Designing a minibinder against an Abyssibacter rhodanese domain

The binder covers a patch of a rhodanese domain-containing protein from Abyssibacter, where loops rich in alanine and glycine, one with a proline, lie among helices bearing charged side chains. Binding has not been measured: every structure and outcome here is a computed prediction.

Target sequence: MMATRRLRYWAALLAGLILCTACGSASDTPASVQQLGTQQAADAIARGVTTIDVRSEAEWAAGHVAGAQHVPVDAMSSTLPQLKLDPDAPVLLYCAAGGRASRAAETLRAAGFSRISVLKPGGFDTLRAAGVKTQQPGAGTPPN

Starting binder, 64 residues: SLSLAEISYILSPMEEGKAAFMEMYQELSERGELDEEEERILSDTYDDMNDNYFRTRPALLRAA

Computed backbone of the complex, before any changes:
């Protein structure tokens, strides 16, 4: 009687451990971060959603979404307070393919942002191909 | 030394390859045919292709 009760007790503990591990793994995926396709992201940009380009300086200089803010992914946590963004307002992140944008989204989520969207798969090139307006640094300055 | 036409000829396959790769990546993702590891590999591969392009293009233009 004691041995059979101990076996059931250990089996319940192991099952509980497995469930906790699975829940922990699922909890590592941000529920508040929404992945968008290119057209959904283009629509958000057209609605005036705050758009952040998390690509490198060289990529940004070669062209970026018009009106986007530039915050390289590795500088997001140090730069974010200086942007003075409303953490309850929607934010769209993009890069070249979506990976860097997803990493930047985790930084925003940890900082208390509640309405985060990421373009993935896709990025600047797919947004430009979809007709989103683009610009380059200094493009709006007329020559003398 | 390389001419601007020769530089364009070198860079054109890189641009085309990046575009074709992204198109396939998006298609596979839309079909739900990629797991998390495969998504990461494809995303990182595109970033590498993109980084190589942006290092190569200015270097060739400076050498012209």
């Amino acid at each position: 009687m004691m041995a059979t009760r101990r076996l059931r007790y250990w089996a319940a503990l192991l099952a509980g451990l497995i469930l906790c591990t699975a829940c922990g793994s699922a909890s590592d995926t941000p529920a508040s971060v929404q992945q968008l396709g290119t057209q959904q992201a283009a629509d958000a940009i057209a609605r005036g959603v705050t758009t952040i380009d998390v690509r490198s300086e060289a990529e940004w200089a070669a062209g970026h979404v018009a009106g986007a803010q530039h915050v390289p992914v590795d500088a997001m946590s140090s730069t974010l307070p200086q942007l003075k963004l409303d953490p309850d307002a929607p934010v769209l992140l993009y890069c070249a393919a979506g990976g860097r944008a997803s990493r930047a989204a985790e930084t925003l989520r940890a900082a208390g942002f509640s309405r985060i969207s990421v373009l993935k798969p896709g990025g600047f090139d797919t947004l430009r191909a979809a007709g989103v307006k683009t610009q380059q640094p200094g493009a709006g300055t007329p020559p003398n | 030394s390389l001419s601007l036409a020769e530089i364009s000829y070198i860079l054109s396959p890189m641009e085309e390859g990046k575009a074709a790769f992204m198109e396939m990546y998006q298609e596979l993702s839309e079909r739900g045919e990629l797991d998390e590891e495969e998504e990461r590999i494809l995303s990182d591969t595109y970033d590498d292709m993109n980084d190589n392009y942006f290092r190569t293009r200015p270097a060739l233009l400076r050498a012209a």

The binder meets this surface with two helices, here called helix 1 and helix 2. Each trial makes one substitution in the template, meaning the best design so far, and is compared with it.

1. Say we engineer Asp47Ser into helix 2 of the binder, where the aspartate forms a salt bridge with target Arg100. Gain, loss, or no real change in binding? Prediction: Loss. Ser47 keeps no lasting contact with the target, probably because it is short and has no charge to pair with the arginine. The starting design remains the template.

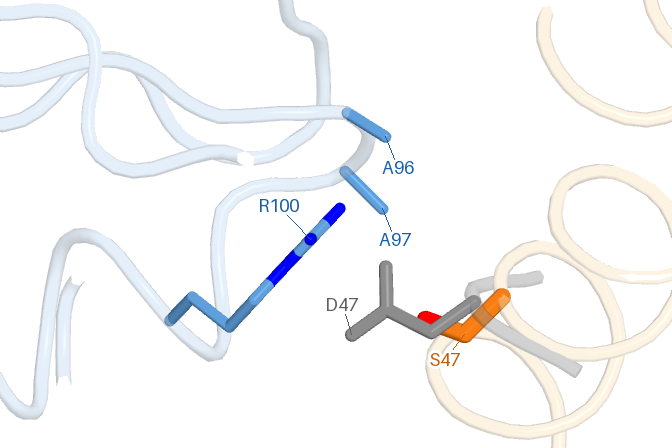
Binder Asp47Ser near target Ala96, Ala97 and Arg100, with the old side chain gray, the new one orange and the target's residues blue. Dashes in these pictures mark polar contacts in a single prediction; the text follows the consensus of the predictions, so the two can differ.

2. Does Asp47Leu, which puts a hydrophobic side chain in place of that partner for target Arg100, bring about stronger binding? Prediction: No, binding weakens. Leu47 only grazes target Ala96, apparently a poor exchange for a salt bridge. The template keeps its aspartate.

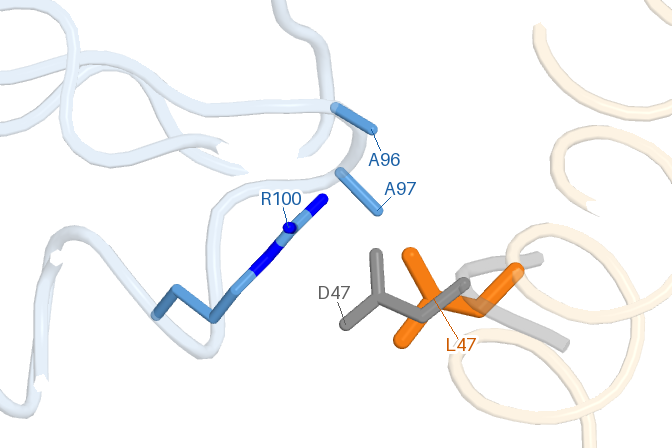
Binder Asp47Leu near target Ala96, Ala97 and Arg100.

3. Met22, in binder helix 1, rests against target Ala97, Gly122 and Thr126. Does Met22Ser raise binding? Prediction: It doesn't; it lowers it. Ser22 has no stable contact, and binder Lys18 loses its salt bridge to target Asp125 while the binder's hold on target Pro121 loosens. Helix 2 picks up contacts with target Ala97, Gly99 and Lys120, but these seem unable to replace the methionine's packing. Met22 stays.

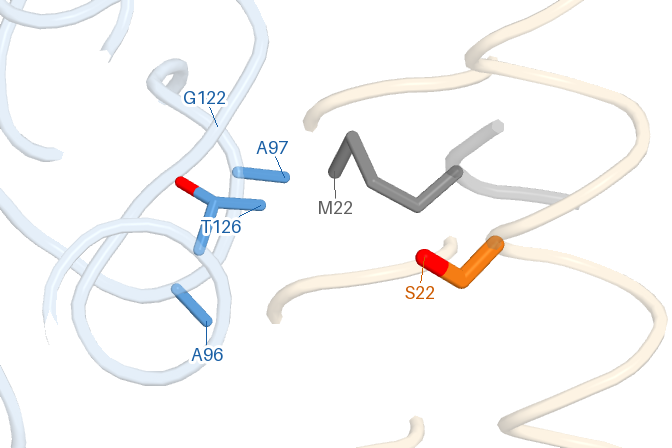
Binder Met22Ser near target Ala96, Ala97, Gly122 and Thr126.

4. Asn50, in binder helix 2, hydrogen-bonds to target Glu59. Is binding impaired by Asn50Lys? Prediction: Yes, severely. Although lysine could in principle pair with glutamate, the binder no longer has a reliable placement on the target. The long side chain may not fit here, but there are no dependable contacts to confirm it. The substitution is dropped.

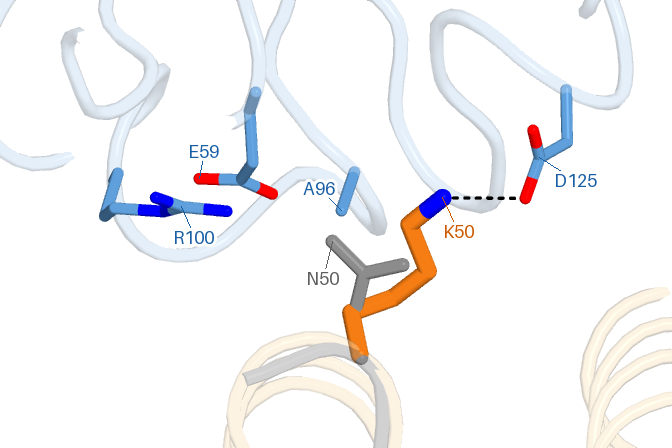
Binder Asn50Lys near target Glu59, Ala96, Arg100 and Asp125.

5. Suppose we introduce Asp47Asn, giving the binder's partner for target Arg100 a similar shape without the charge. Gain, loss, or no real change? Prediction: Loss. Asn47 merely brushes target Ala97, and a new salt bridge from binder Glu15 to target Arg128 does not compensate. Together with serine and leucine, this points to the negative charge as what matters at position 47. The template stands.

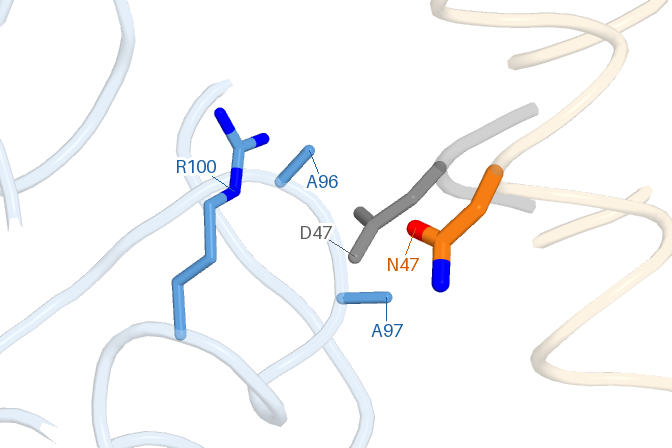
Binder Asp47Asn near target Ala96, Ala97 and Arg100.

6. Tyr46, in binder helix 2, lies against target Ala96 and Ala97 and hydrogen-bonds to target Asp125. Does Tyr46Trp give stronger binding than the template's? Prediction: No, binding weakens sharply. How the variant sits on the target becomes uncertain. Tryptophan is bulkier and lacks the hydroxyl, and either difference could spoil the fit. Tyr46 is retained.

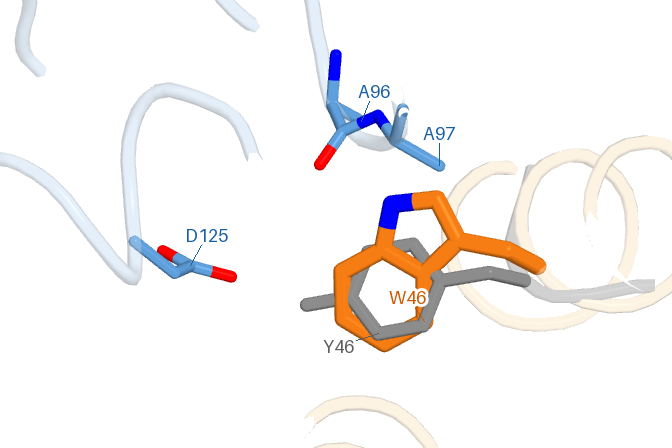
Binder Tyr46Trp, with the variant laid onto the earlier design's pose, near target Ala96, Ala97 and Asp125.

7. Tyr25, in binder helix 1, packs against target Pro121. Does Tyr25Glu raise binding? Prediction: It doesn't; it lowers it greatly. No trustworthy bound arrangement emerges. Aromatic rings often stack well on proline, and a charged, flexible glutamate is probably a poor stand-in. The template is unchanged.

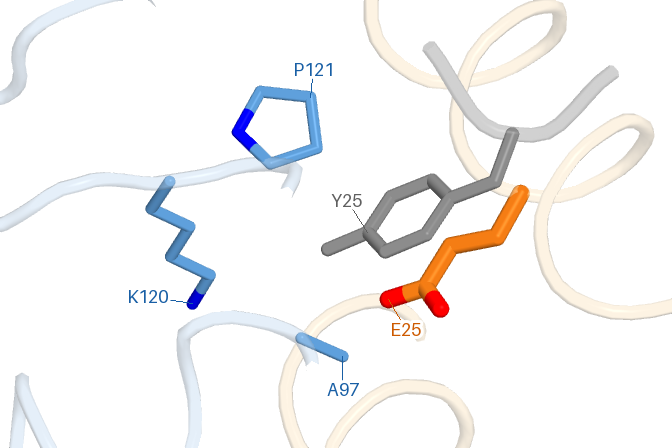
Binder Tyr25Glu near target Ala97, Lys120 and Pro121.

8. Is binding impaired by Asn50Ser, which shortens the binder side chain that hydrogen-bonds to target Glu59? Prediction: Not at all; it's enhanced. Ser50 keeps that bond, and contacts appear along helix 2: binder Glu39 with target Lys120, binder Ser43 with target Ala97, and binder Asp47 with the backbone of target Ala96. The smaller residue may let the helix settle closer. This design becomes the template.

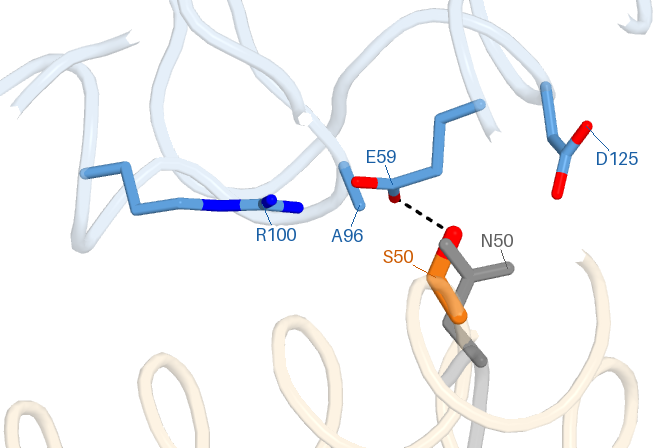
Binder Asn50Ser near target Glu59, Ala96, Arg100 and Asp125.

9. Say we build in Tyr46Lys, replacing the binder ring that covers target Ala96 and Ala97 and bonds to target Asp125. Gain, loss, or no real change? Prediction: A large loss. The binder finds no convincing position on the target, despite the chance of a charge pair with the aspartate. As tryptophan also fares badly, the site seems to need tyrosine's particular combination of ring and hydroxyl. Tyr46 stays.

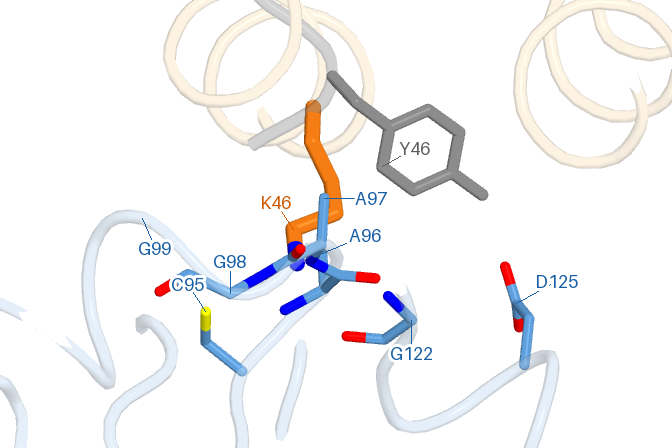
Binder Tyr46Lys, with the variant laid onto the earlier design's pose, near target Cys95 through Gly99, Gly122 and Asp125.

10. Glu39, in binder helix 2, leans against target Lys120. Does Glu39Asp bring about stronger binding? Prediction: Yes, stronger binding results. Asp39 forms a salt bridge with the lysine. The charge is the same, so the shorter side chain probably holds its carboxylate in a better position. Asp39 joins Ser50 in the template.

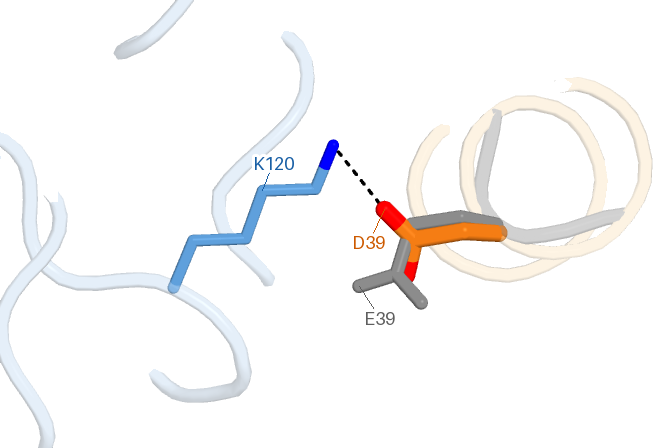
Binder Glu39Asp beside target Lys120.

11. Phe54, in binder helix 2, now contacts target Ala58, Glu59 and Ala62. Does Phe54Ala raise binding? Prediction: It does. Ala54 gives up target Ala62 but still meets target Ala58 and Glu59, and binder Asp51 now packs against that glutamate too. The ring may have been propping this end of the helix away from the target. Ala54 is carried forward.

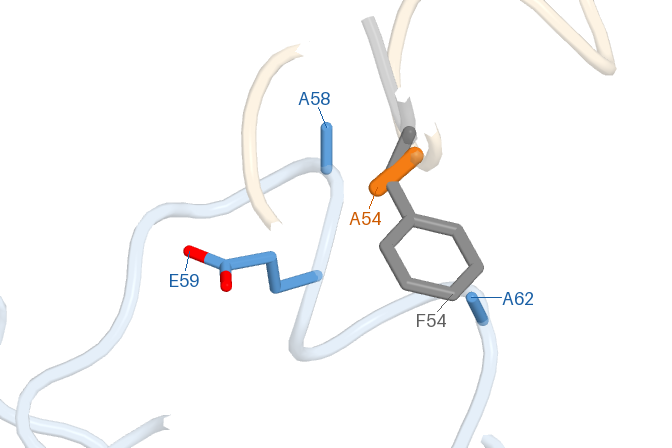
Binder Phe54Ala near target Ala58, Glu59 and Ala62.

12. In the current template, binder Asp47 packs and forms a salt bridge with target Arg100, and hydrogen-bonds to the backbone of target Ala96, Ala97, Gly99 and Arg100. Is binding impaired by Asp47Glu? Prediction: No, it's preserved. Glu47 keeps the salt bridge, bonds to the backbone of target Gly98, Gly99 and Arg100, and also rests on target Ala97. Either acid appears to serve, unlike the neutral residues tried earlier. With no clear gain, the template keeps Asp47.

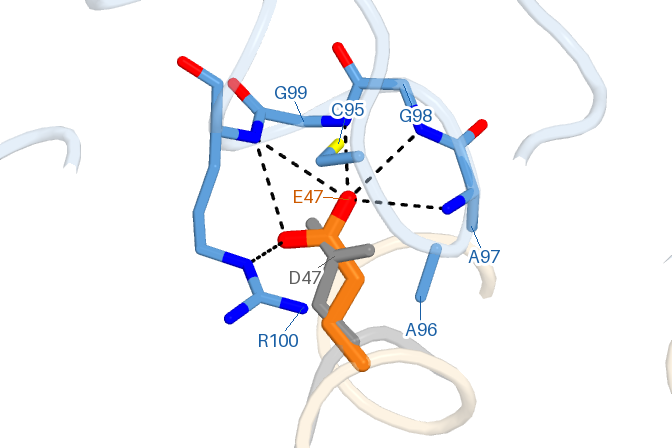
Binder Asp47Glu near target Cys95 through Arg100.

13. Say we make Asp35Ser in a binder loop, where the aspartate has no lasting contact with the target. Gain, loss, or no real change? Prediction: No real change. Ser35 makes no stable contact either, as expected for a position outside the interface. The substitution is not adopted.

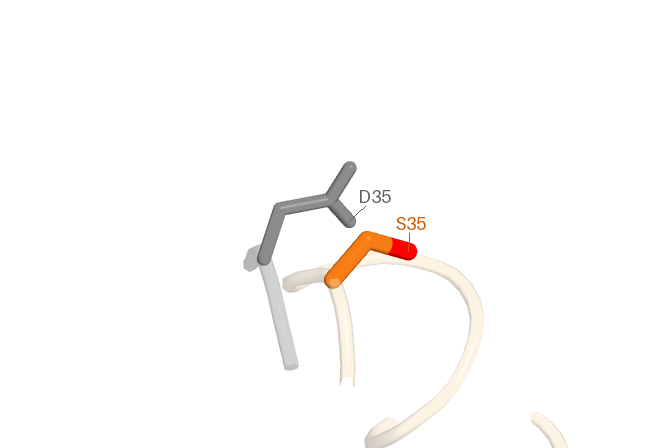
Binder Asp35Ser, with no target residue close enough to be drawn.

14. Gln26, in binder helix 1, lies against target Pro121 and hydrogen-bonds to its backbone. Does Gln26Met bring about stronger binding? Prediction: No; binding roughly matches the template's. Met26 keeps the packing and loses the hydrogen bond, so either that bond contributes little or the more hydrophobic contact offsets it. Gln26 remains.

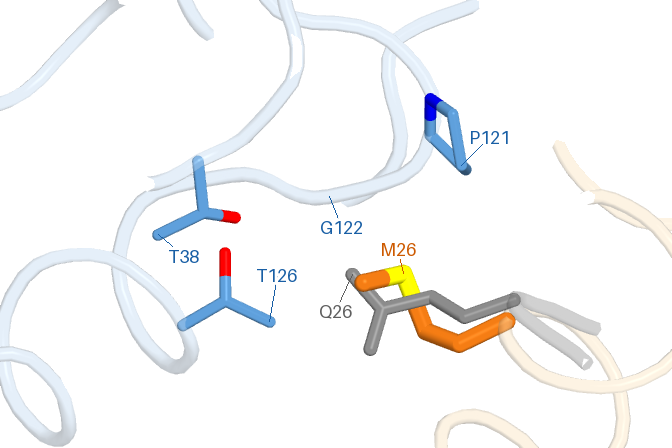
Binder Gln26Met near target Thr38, Pro121, Gly122 and Thr126.

15. Ser43, in binder helix 2, sits against target Ala97. Does Ser43Lys raise binding? Prediction: It doesn't; it lowers it greatly. Lys43 reaches target Gly99 and Lys120 as well as Ala97, while binder Asp51 loses contact with target Glu59. Its bulk may displace the helix, and its positive charge may be repelled by the target's lysine. The template keeps Ser43.

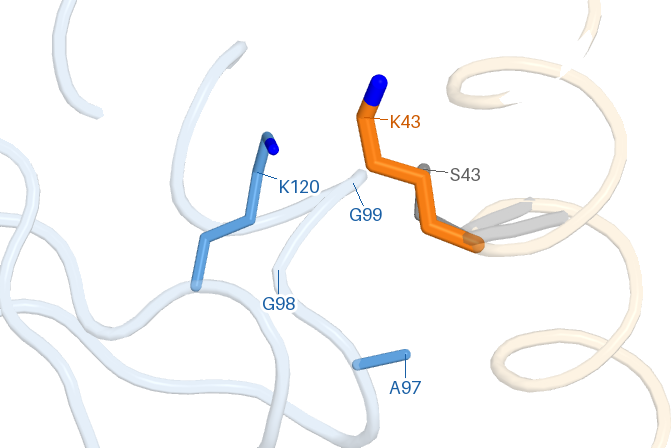
Binder Ser43Lys near target Ala97, Gly98, Gly99 and Lys120.

16. Is binding impaired by Ser43Ala, which removes the hydroxyl from that same binder residue next to target Ala97? Prediction: No, it's preserved. Ala43 makes only light contact with target Ala97, Gly99 and Lys120. Set beside the lysine result, this suggests that being small and uncharged matters more here than having a hydroxyl. The template is left as it is.

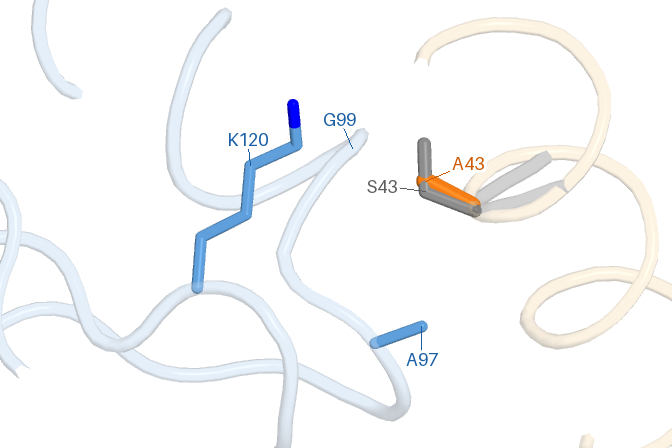
Binder Ser43Ala, with the old binder laid onto the new pose, near target Ala97, Gly99 and Lys120.

17. Suppose we engineer Tyr25Lys into the binder, exchanging the ring on target Pro121 for a positively charged chain. Gain, loss, or no real change? Prediction: A large loss. Lys25 makes no lasting contact. Binder Gln26 loses its hydrogen bond to the proline's backbone, binder Ser29 leaves the proline, and binder Met22 leaves target Thr126. Since neither charge works here, the ring probably anchors this stretch of helix 1. Tyr25 stays.

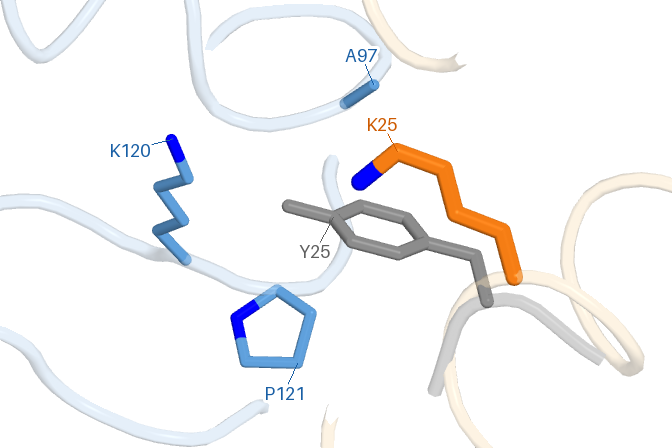
Binder Tyr25Lys near target Ala97, Lys120 and Pro121.

18. Binder Ser50 hydrogen-bonds to target Glu59. Does Ser50Asn, restoring the original residue alongside Asp39 and Ala54, bring about stronger binding? Prediction: No, binding weakens. Asn50 keeps the bond and adds packing against target Ala96, so the contacts alone do not explain the drop. The order of serine, then asparagine, then lysine is consistent with limited room. Ser50 is retained.

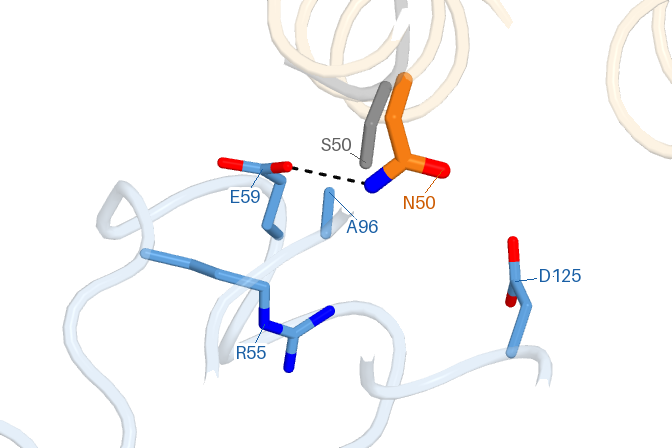
Binder Ser50Asn near target Arg55, Glu59, Ala96 and Asp125.

The best design combines Glu39Asp, Asn50Ser and Phe54Ala, each a move to a smaller side chain in helix 2. It is predicted to bind far better than the starting design, and its interface is modelled with confidence.

Final binder: SLSLAEISYILSPMEEGKAAFMEMYQELSERGELDEEEDRILSDTYDDMSDNYARTRPALLRAA

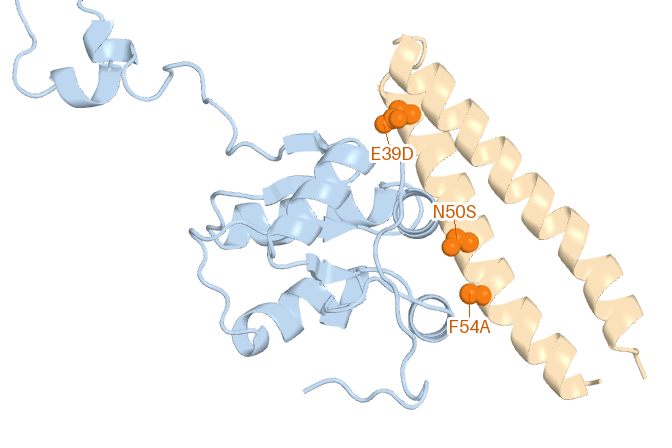
The whole final complex, with the target pale blue, the binder pale orange and the side chains that differ from the start shown as orange spheres.

What does this target want from a binder? On helix 1, the predictions favor Tyr25 against target Pro121 and a long hydrophobic residue such as Met22 across target Ala97, Gly122 and Thr126. Binder position 26 accepts glutamine or methionine. Binder Lys18 pairs with target Asp125, though it is never tested by substitution.

On helix 2, they favor Tyr46 spanning target Ala96, Ala97 and Asp125, either acid at position 47 for target Arg100 and the adjoining backbone, and aspartate at position 39 for target Lys120. Small residues suit the other tested positions: serine or alanine at 43, serine at 50 for the hydrogen bond to target Glu59, and alanine at 54.

The predictions argue against replacing the binder's interface tyrosines, shortening Met22 to serine, removing the charge at position 47, or putting lysine at 43 or 50. A nearby opposite charge or an extra contact is no assurance of better predicted binding if the side chain does not fit.